# Designing a nanobody against the thioredoxin domain of C3D6.13c

This site asks a binder to cover hydrophobic side chains that lie among acidic ones, whose charges are costly to pull out of water without a partner. The target is the thioredoxin domain of the uncharacterized Schizosaccharomyces pombe protein C3D6.13c. All structures and outcomes here are a model's predictions, not measurements.

Target sequence: MRISWVVAFITMVQTLVSGVPLTDNDLESEVSKGTWFIKYYLPSCGACKRLGPMWDNMVEKAKEQVEGSNFHFGEVDCSKELSSCANIRAVPTLYLYQNGEIVEEVPFGASTSEASLLDFVETHLN

Starting nanobody: QVQLQESGGGLVQPGGSLRLSCAASGFTFSKSYMYWVRQAPEKGLEWVSTISARGRTTYYKDSVKGRFTVSRDNAKNTLYLQMNSLKPEDAAQYYCATRDPRRIDSRYRGQGTQVTVSS

Here is the predicted structure of the unmutated complex.
Amino acid sequence: MRISWVVAFITMVQTLVSGVPLTDNDLESEVSKGTWFIKYYLPSCGACKRLGPMWDNMVEKAKEQVEGSNFHFGEVDCSKELSSCANIRAVPTLYLYQNGEIVEEVPFGASTSEASLLDFVETHLN
Amino acid sequence: QVQLQESGGGLVQPGGSLRLSCAASGFTFSKSYMYWVRQAPEKGLEWVSTISARGRTTYYKDSVKGRFTVSRDNAKNTLYLQMNSLKPEDAAQYYCATRDPRRIDSRYRGQGTQVTVSS
């Protein structure tokens, strides 16, 4: 008499990894080290809501490409982090930091896509 | 230091065409977004077009879409603006820039080239 056990594997769906949430307490110190691509946003902003899925997908796809390169993704909620956003005149704003300095701004507009965001990351990984 | 030199402006009739060039040096052109902006008399700087570092993504002010084409040659460190179907409202001093001109720092744009549209 043979008894067979079927082991069911439960595959857990992982949540997409967003950029590191940065705050008034840590933004300055974190961007001083390495390269940071940072989204400044308001949760209620229509343009920010349109950017959100593109950004999250870009971060997820770029994870393997940035591994070990000291390239980080960050997000700043300007409804909470008032001093970090004091000089942010419009949302969304996308900045690239290198060693604490803003070296590039990435526009958001009709031509922006997950692919255009990935193209920017790839340009700056060298 | 950033150096940008615009050229190719001139006088054209309405409906005419011009091609502007911008020679760039003093920075890593191939890693920078590039911008075309313009200024008419008694007006502030007006954004016209943007191109991504590798030239794969372009942005246009609505009033110039379909008439203007931004391009770049990274081997020559040169930015271009092809302007077709020119209108009197396009007459302005045209500047190339390496940072978003809405966060104005004149160190990041050239001296400009004049485009005049008249019959």
């Amino acid at each position: 008499m043979r008894i067979s056990w079927v082991v069911a594997f439960i595959t857990m769906v992982q949540t997409l990894v967003s950029g590191v949430p940065l705050t008034d307490n840590d933004l300055e110190s974190e961007v001083s080290k390495g390269t940071w691509f940072i989204k400044y946003y308001l949760p209620s902003c229509g343009a920010c809501k349109r950017l959100g899925p593109m950004w999250d997908n870009m971060v997820e796809k770029a994870k393997e490409q940035v591994e070990g390169s000291n390239f980080h993704f960050g997000e700043v909620d300007c409804s909470k982090e008032l001093s970090s956003c004091a000089n942010i005149r419009a949302v969304p704003t996308l900045y690239l930091y290198q060693n604490g300095e803003i070296v590039e701004e990435v526009p958001f507009g009709a031509s922006t896509s997950e692919a255009s965001l990935l193209d920017f990351v790839e340009t700056h990984l060298n | 230091q950033v150096q940008l030199q615009e050229s190719g402006g001139g006088l054209v009739q309405p409906g005419g065409s011009l091609r502007l060039s911008c020679a760039a040096s003093g920075f890593t052109f191939s890693k920078s977004y590039m911008y075309w902006v313009r200024q008419a008399p008694e007006k502030g700087l007006e954004w016209v077009s943007t191109i991504s570092a590798r030239g794969r993504t372009t942005y246009y002010k609505d009033s110039v879409k379909g008439r203007f084409t931004v391009s770049r040659d990274n081997a020559k460190n040169t930015l271009y603006l092809q302007m077709n179907s020119l209108k009197p409202e396009d007459a302005a001093q045209y500047y190339c820039a390496t940072r978003d001109p809405r966060r104005i720092d004149s160190r990041y744009r050239g001296q400009g080239t004049q485009v005049t549209v008249s019959s």

Numbering is sequential along each chain and follows no antibody scheme. The target offers Glu104 and Glu105 on a strand, Asp119 and Glu122 on a helix, and the nonpolar Val106, Pro107 and Phe120. The starting nanobody, the first lead, covers that nonpolar patch with Tyr33.

Variant 1. Arg99Phe with Ile104Pro, both in CDR3, is predicted to destabilize the complex greatly. In the current lead, Arg99 only grazes target Ile102, and Ile104 has no lasting partner. The variant cannot be placed reliably, and such sparse contacts do not explain the loss.

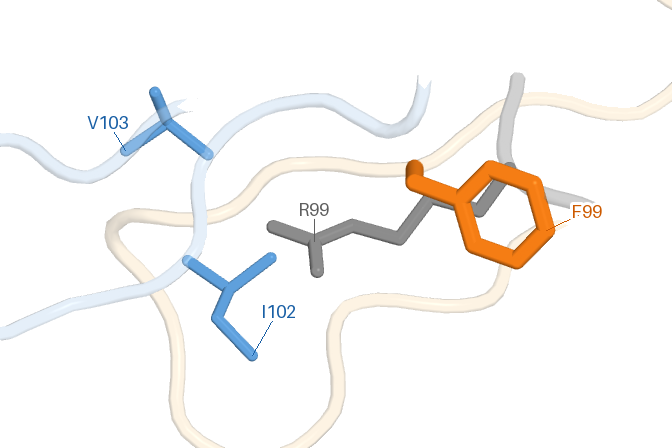
Arg99Phe is overlaid on the earlier pose near target Ile102 and Val103, with the old side chain gray, the new one orange and target residues blue. Only one of the repeated predictions is pictured each time, with dashes for its possible hydrogen bonds; the text follows the consensus of the predictions, so the two can differ.

Variant 2. Asp105Gly in CDR3 is expected to reduce affinity sharply. Binder Asp105 makes no consistent target contact, yet no dependable binding mode emerges without it. Glycine frees the backbone, so the mutation may disturb the loop's shape.

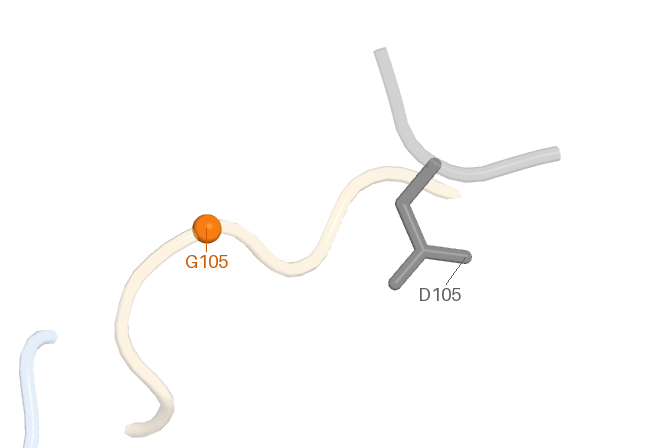
Asp105Gly is overlaid on the earlier pose, with no target residue near enough to draw.

Variant 3. Combining Ser52Lys and Tyr59Thr in CDR2 strongly destabilizes the predicted complex. Binder Ser52 only skims target Asp119, whereas Tyr59 lies against target Pro107, Gly109 and Ser111 and hydrogen-bonds to Thr112. Threonine is probably too short to replace that ring, but the variant's placement is uncertain and the lysine may share the blame.

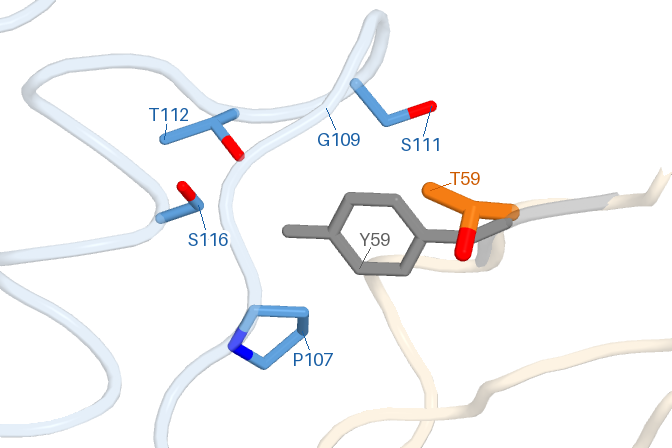
Tyr59Thr is overlaid on the earlier pose beside target Pro107, Gly109, Ser111 and Thr112.

Variant 4. Ala53Gly in CDR2 with Arg99Trp in CDR3 is expected to reduce affinity severely. The original residues merely brush target Thr123 and Ile102, respectively. With no trustworthy pose, added flexibility and added bulk both remain possible causes.

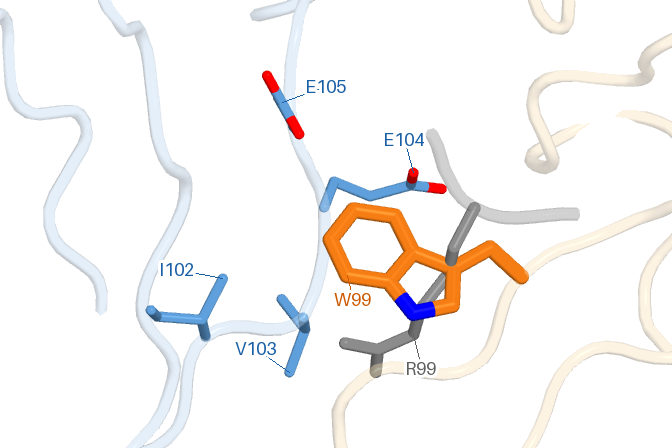
Arg99Trp appears beside target Ile102, Val103, Glu104 and Glu105.

Variant 5. Ser32Lys in CDR1 with Arg54Lys in CDR2 is expected to enhance affinity, and this variant becomes the current lead. Where serine hardly reaches target Glu104, Lys32 rests against it and forms a salt bridge. Lys54 leans on target Thr123 but gives up arginine's hydrogen bond there and its salt bridges to Asp119 and Glu122. Binder Lys31 also loses its packing against Thr123. The new charge pair plausibly outweighs these losses.

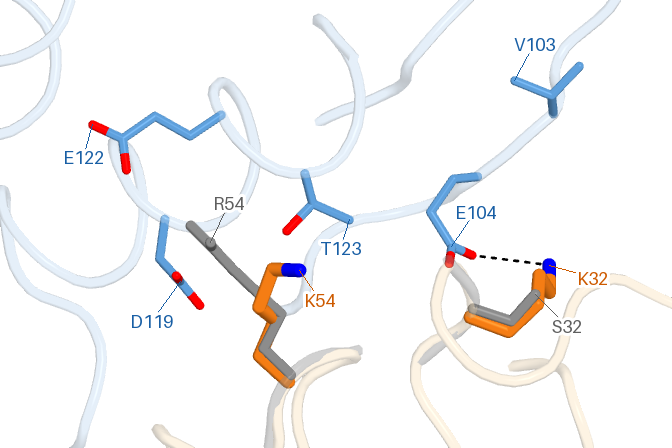
Arg54Lys and Ser32Lys appear with target Glu104, Asp119, Glu122 and Thr123.

Variant 6. Lys31Thr and Tyr35Asn, both in CDR1, are predicted to destabilize the complex greatly. In the current lead, Lys31 meets target His124 through packing and a backbone hydrogen bond, while Tyr35 grazes target Glu105. Shorter side chains might remove contact or internal support, but no reliable pose settles the matter.

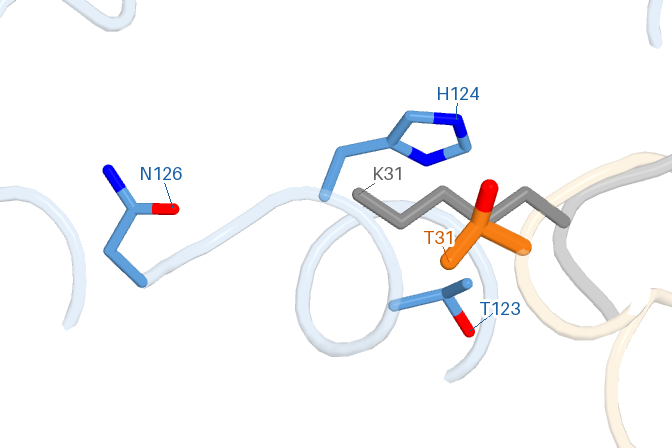
Lys31Thr is shown near target Thr123, His124 and Asn126.

Variant 7. With Ala53Val in CDR2 and Arg103Gly in CDR3, expected affinity falls. Val53 turns a marginal contact into packing against target Asp119, Phe120 and Thr123, and binder Lys54 and Arg56 gain contacts nearby. However, binder Tyr33, Thr57 and Tyr59 lose their packing against target Glu104, Ser116 and Gly109, respectively. Binder position 103 has no steady partner either way. Valine may shift the binder, or glycine may loosen CDR3.

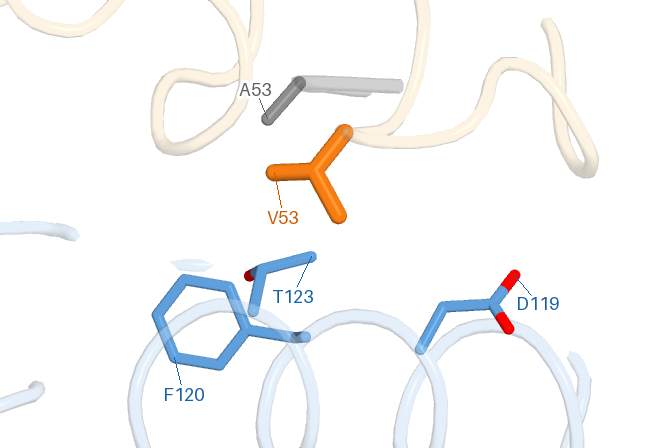
Ala53Val faces target Asp119, Phe120 and Thr123.

Variant 8. Thr57Tyr in CDR2 with Arg103Lys in CDR3 is predicted to destabilize the complex. Tyr57 keeps contact with target Ser116 but trades Ser111 for Ala115 and Asp119, and Lys103 gains a salt bridge to target Glu105. Meanwhile, binder Tyr59 loses its contact with target Gly109 and its hydrogen bond to Thr112, which may cost more than the additions repay.

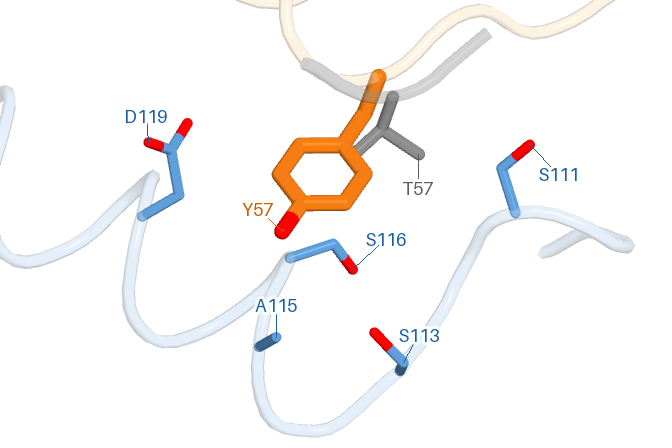
Thr57Tyr is shown with target Ser111, Ala115, Ser116 and Asp119.

Variant 9. Pairing Tyr35Ile in CDR1 with Thr57Asn in CDR2 is expected to reduce affinity sharply. Binder Tyr35 scarcely meets the target, while Thr57 sits against target Ser111 and Ser116. That fit may be disrupted, although the variant's geometry is too uncertain to tell.

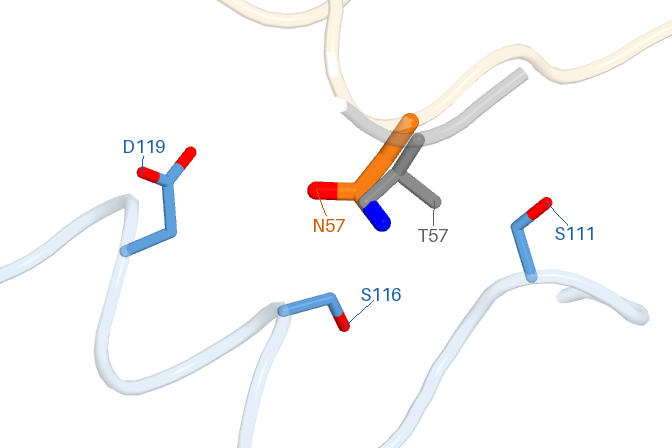
Thr57Asn appears near target Ser111, Ser116 and Asp119.

Variant 10. Lys54Arg in CDR2 with Ile104Pro in CDR3 is predicted to stabilize the complex, and both join Lys32 in the current lead. The restored arginine again forms salt bridges with target Asp119 and Glu122, probably because its broad guanidinium group spans carboxylates better than lysine's amine. Like isoleucine, Pro104 has no regular target contact, so any contribution from it would likely be indirect.

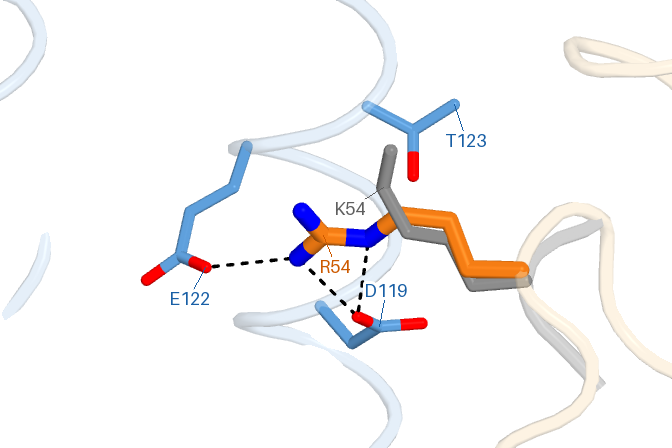
Lys54Arg faces target Asp119, Glu122 and Thr123.

Variant 11. Arg54Leu and Thr58Met in CDR2 bring a large reduction in expected affinity. Leucine forfeits the salt bridges and only brushes target Asp119 and Thr123. Met58 preserves the backbone hydrogen bond to target Ser111, so the lost charge pairing is the likelier cause.

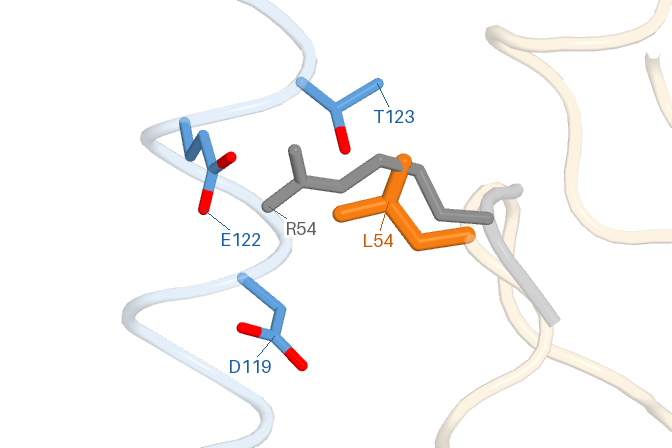
Arg54Leu is shown beside target Asp119, Glu122 and Thr123.

Variant 12. Ser30Thr in CDR1 with Arg54Val in CDR2 is expected to reduce affinity. Binder position 30 skims target Thr123 before and after. Val54 presses against target Asp119 but cannot replace the salt bridges, again suggesting that nonpolar contact serves this acidic patch poorly.

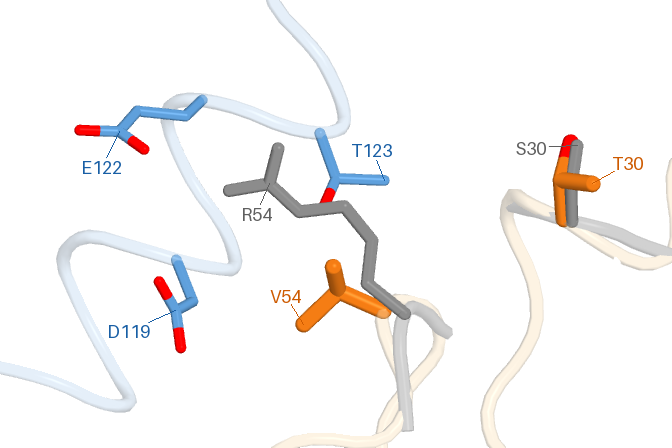
Arg54Val and Ser30Thr appear with target Asp119, Glu122 and Thr123.

Variant 13. Arg102Trp and Arg107Phe in CDR3 destabilize the modelled complex. Binder Arg102 grazes target Glu101, Arg107 has no lasting partner, and neither new ring finds one. Removing positive charge near an acidic surface may matter, but direct contacts explain little.

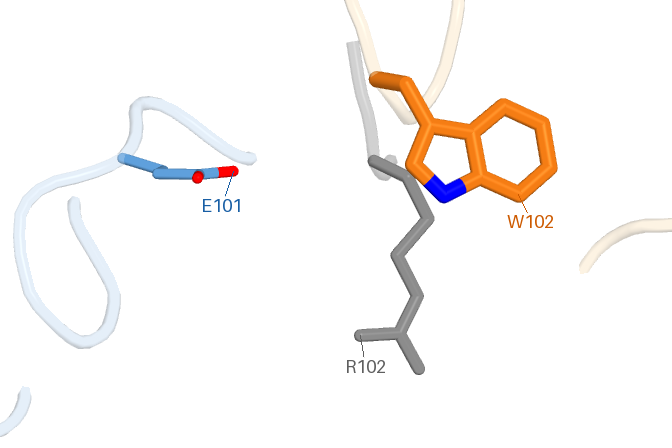
Arg102Trp is shown near target Glu101.

Variant 14. Lys31His in CDR1 with Pro104Tyr in CDR3 is expected to reduce affinity. His31 lies against target His124 as lysine does, and Tyr104 adds contact with target Arg89. These contacts do not explain the decline, which could reflect lost charge or lost loop rigidity.

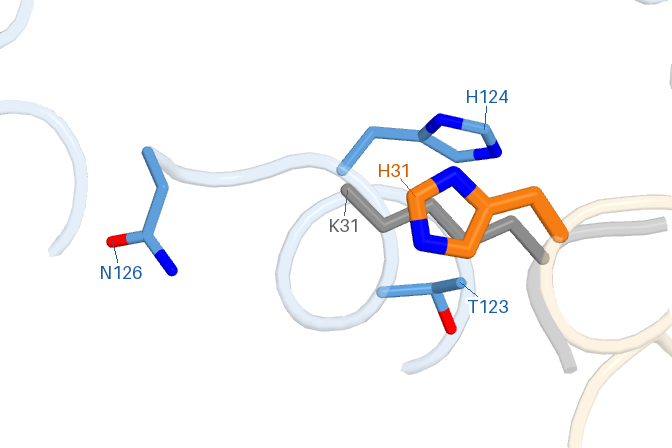
Lys31His appears beside target Thr123, His124 and Asn126.

Variant 15. Arg99Phe alone, in CDR3, is predicted to stabilize the complex and is carried forward. Arg99, which in the current lead forms a salt bridge with target Glu105, gives way to a ring nestled against target Tyr95, Ile102, Val103, Glu104 and Glu105. Binder Arg107 takes over the salt bridge, so the variant appears to gain packing without leaving that acid unpaired.

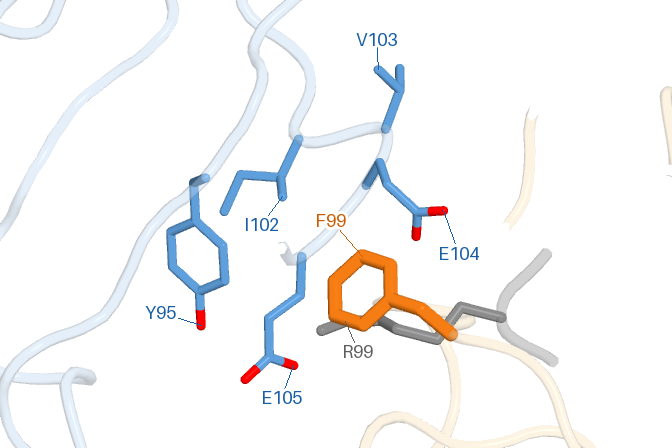
Arg99Phe is shown with target Tyr95, Ile102, Val103, Glu104 and Glu105.

Variant 15 is the best design overall. It differs from the start by Ser32Lys, Arg99Phe and Ile104Pro, which together are expected to enhance affinity greatly, and its interface is modelled with confidence.

Final sequence: QVQLQESGGGLVQPGGSLRLSCAASGFTFSKKYMYWVRQAPEKGLEWVSTISARGRTTYYKDSVKGRFTVSRDNAKNTLYLQMNSLKPEDAAQYYCATFDPRRPDSRYRGQGTQVTVSS

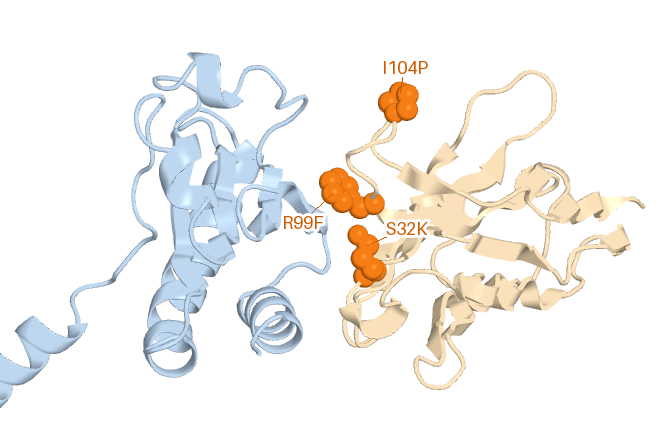
The final complex shows the target in pale blue and the binder in pale orange, with side chains that differ from the start as orange spheres.

Only Ser32Lys separates this design from variant 1, which fares far worse. Lys32 may anchor the binder to the strand so that Phe99 can fit, a reminder that a mutation's value depends on its background.

Against this target, the predictions favor aromatic packing flanked by positive charges. On the binder, Tyr33 covers the nonpolar patch, Tyr59 the loop and Phe99 the strands. Lys32 pairs with target Glu104 and Arg107 with target Glu105, while Arg54, joined by Arg56, engages the acidic helix. The predictions also lean toward keeping binder Lys31, Asp105 and the compact Thr57. Although mostly on the evidence of paired mutations, they disfavor nonpolar residues at binder position 54, new glycines in CDR3, and changes that loosen Tyr59 from the target loop.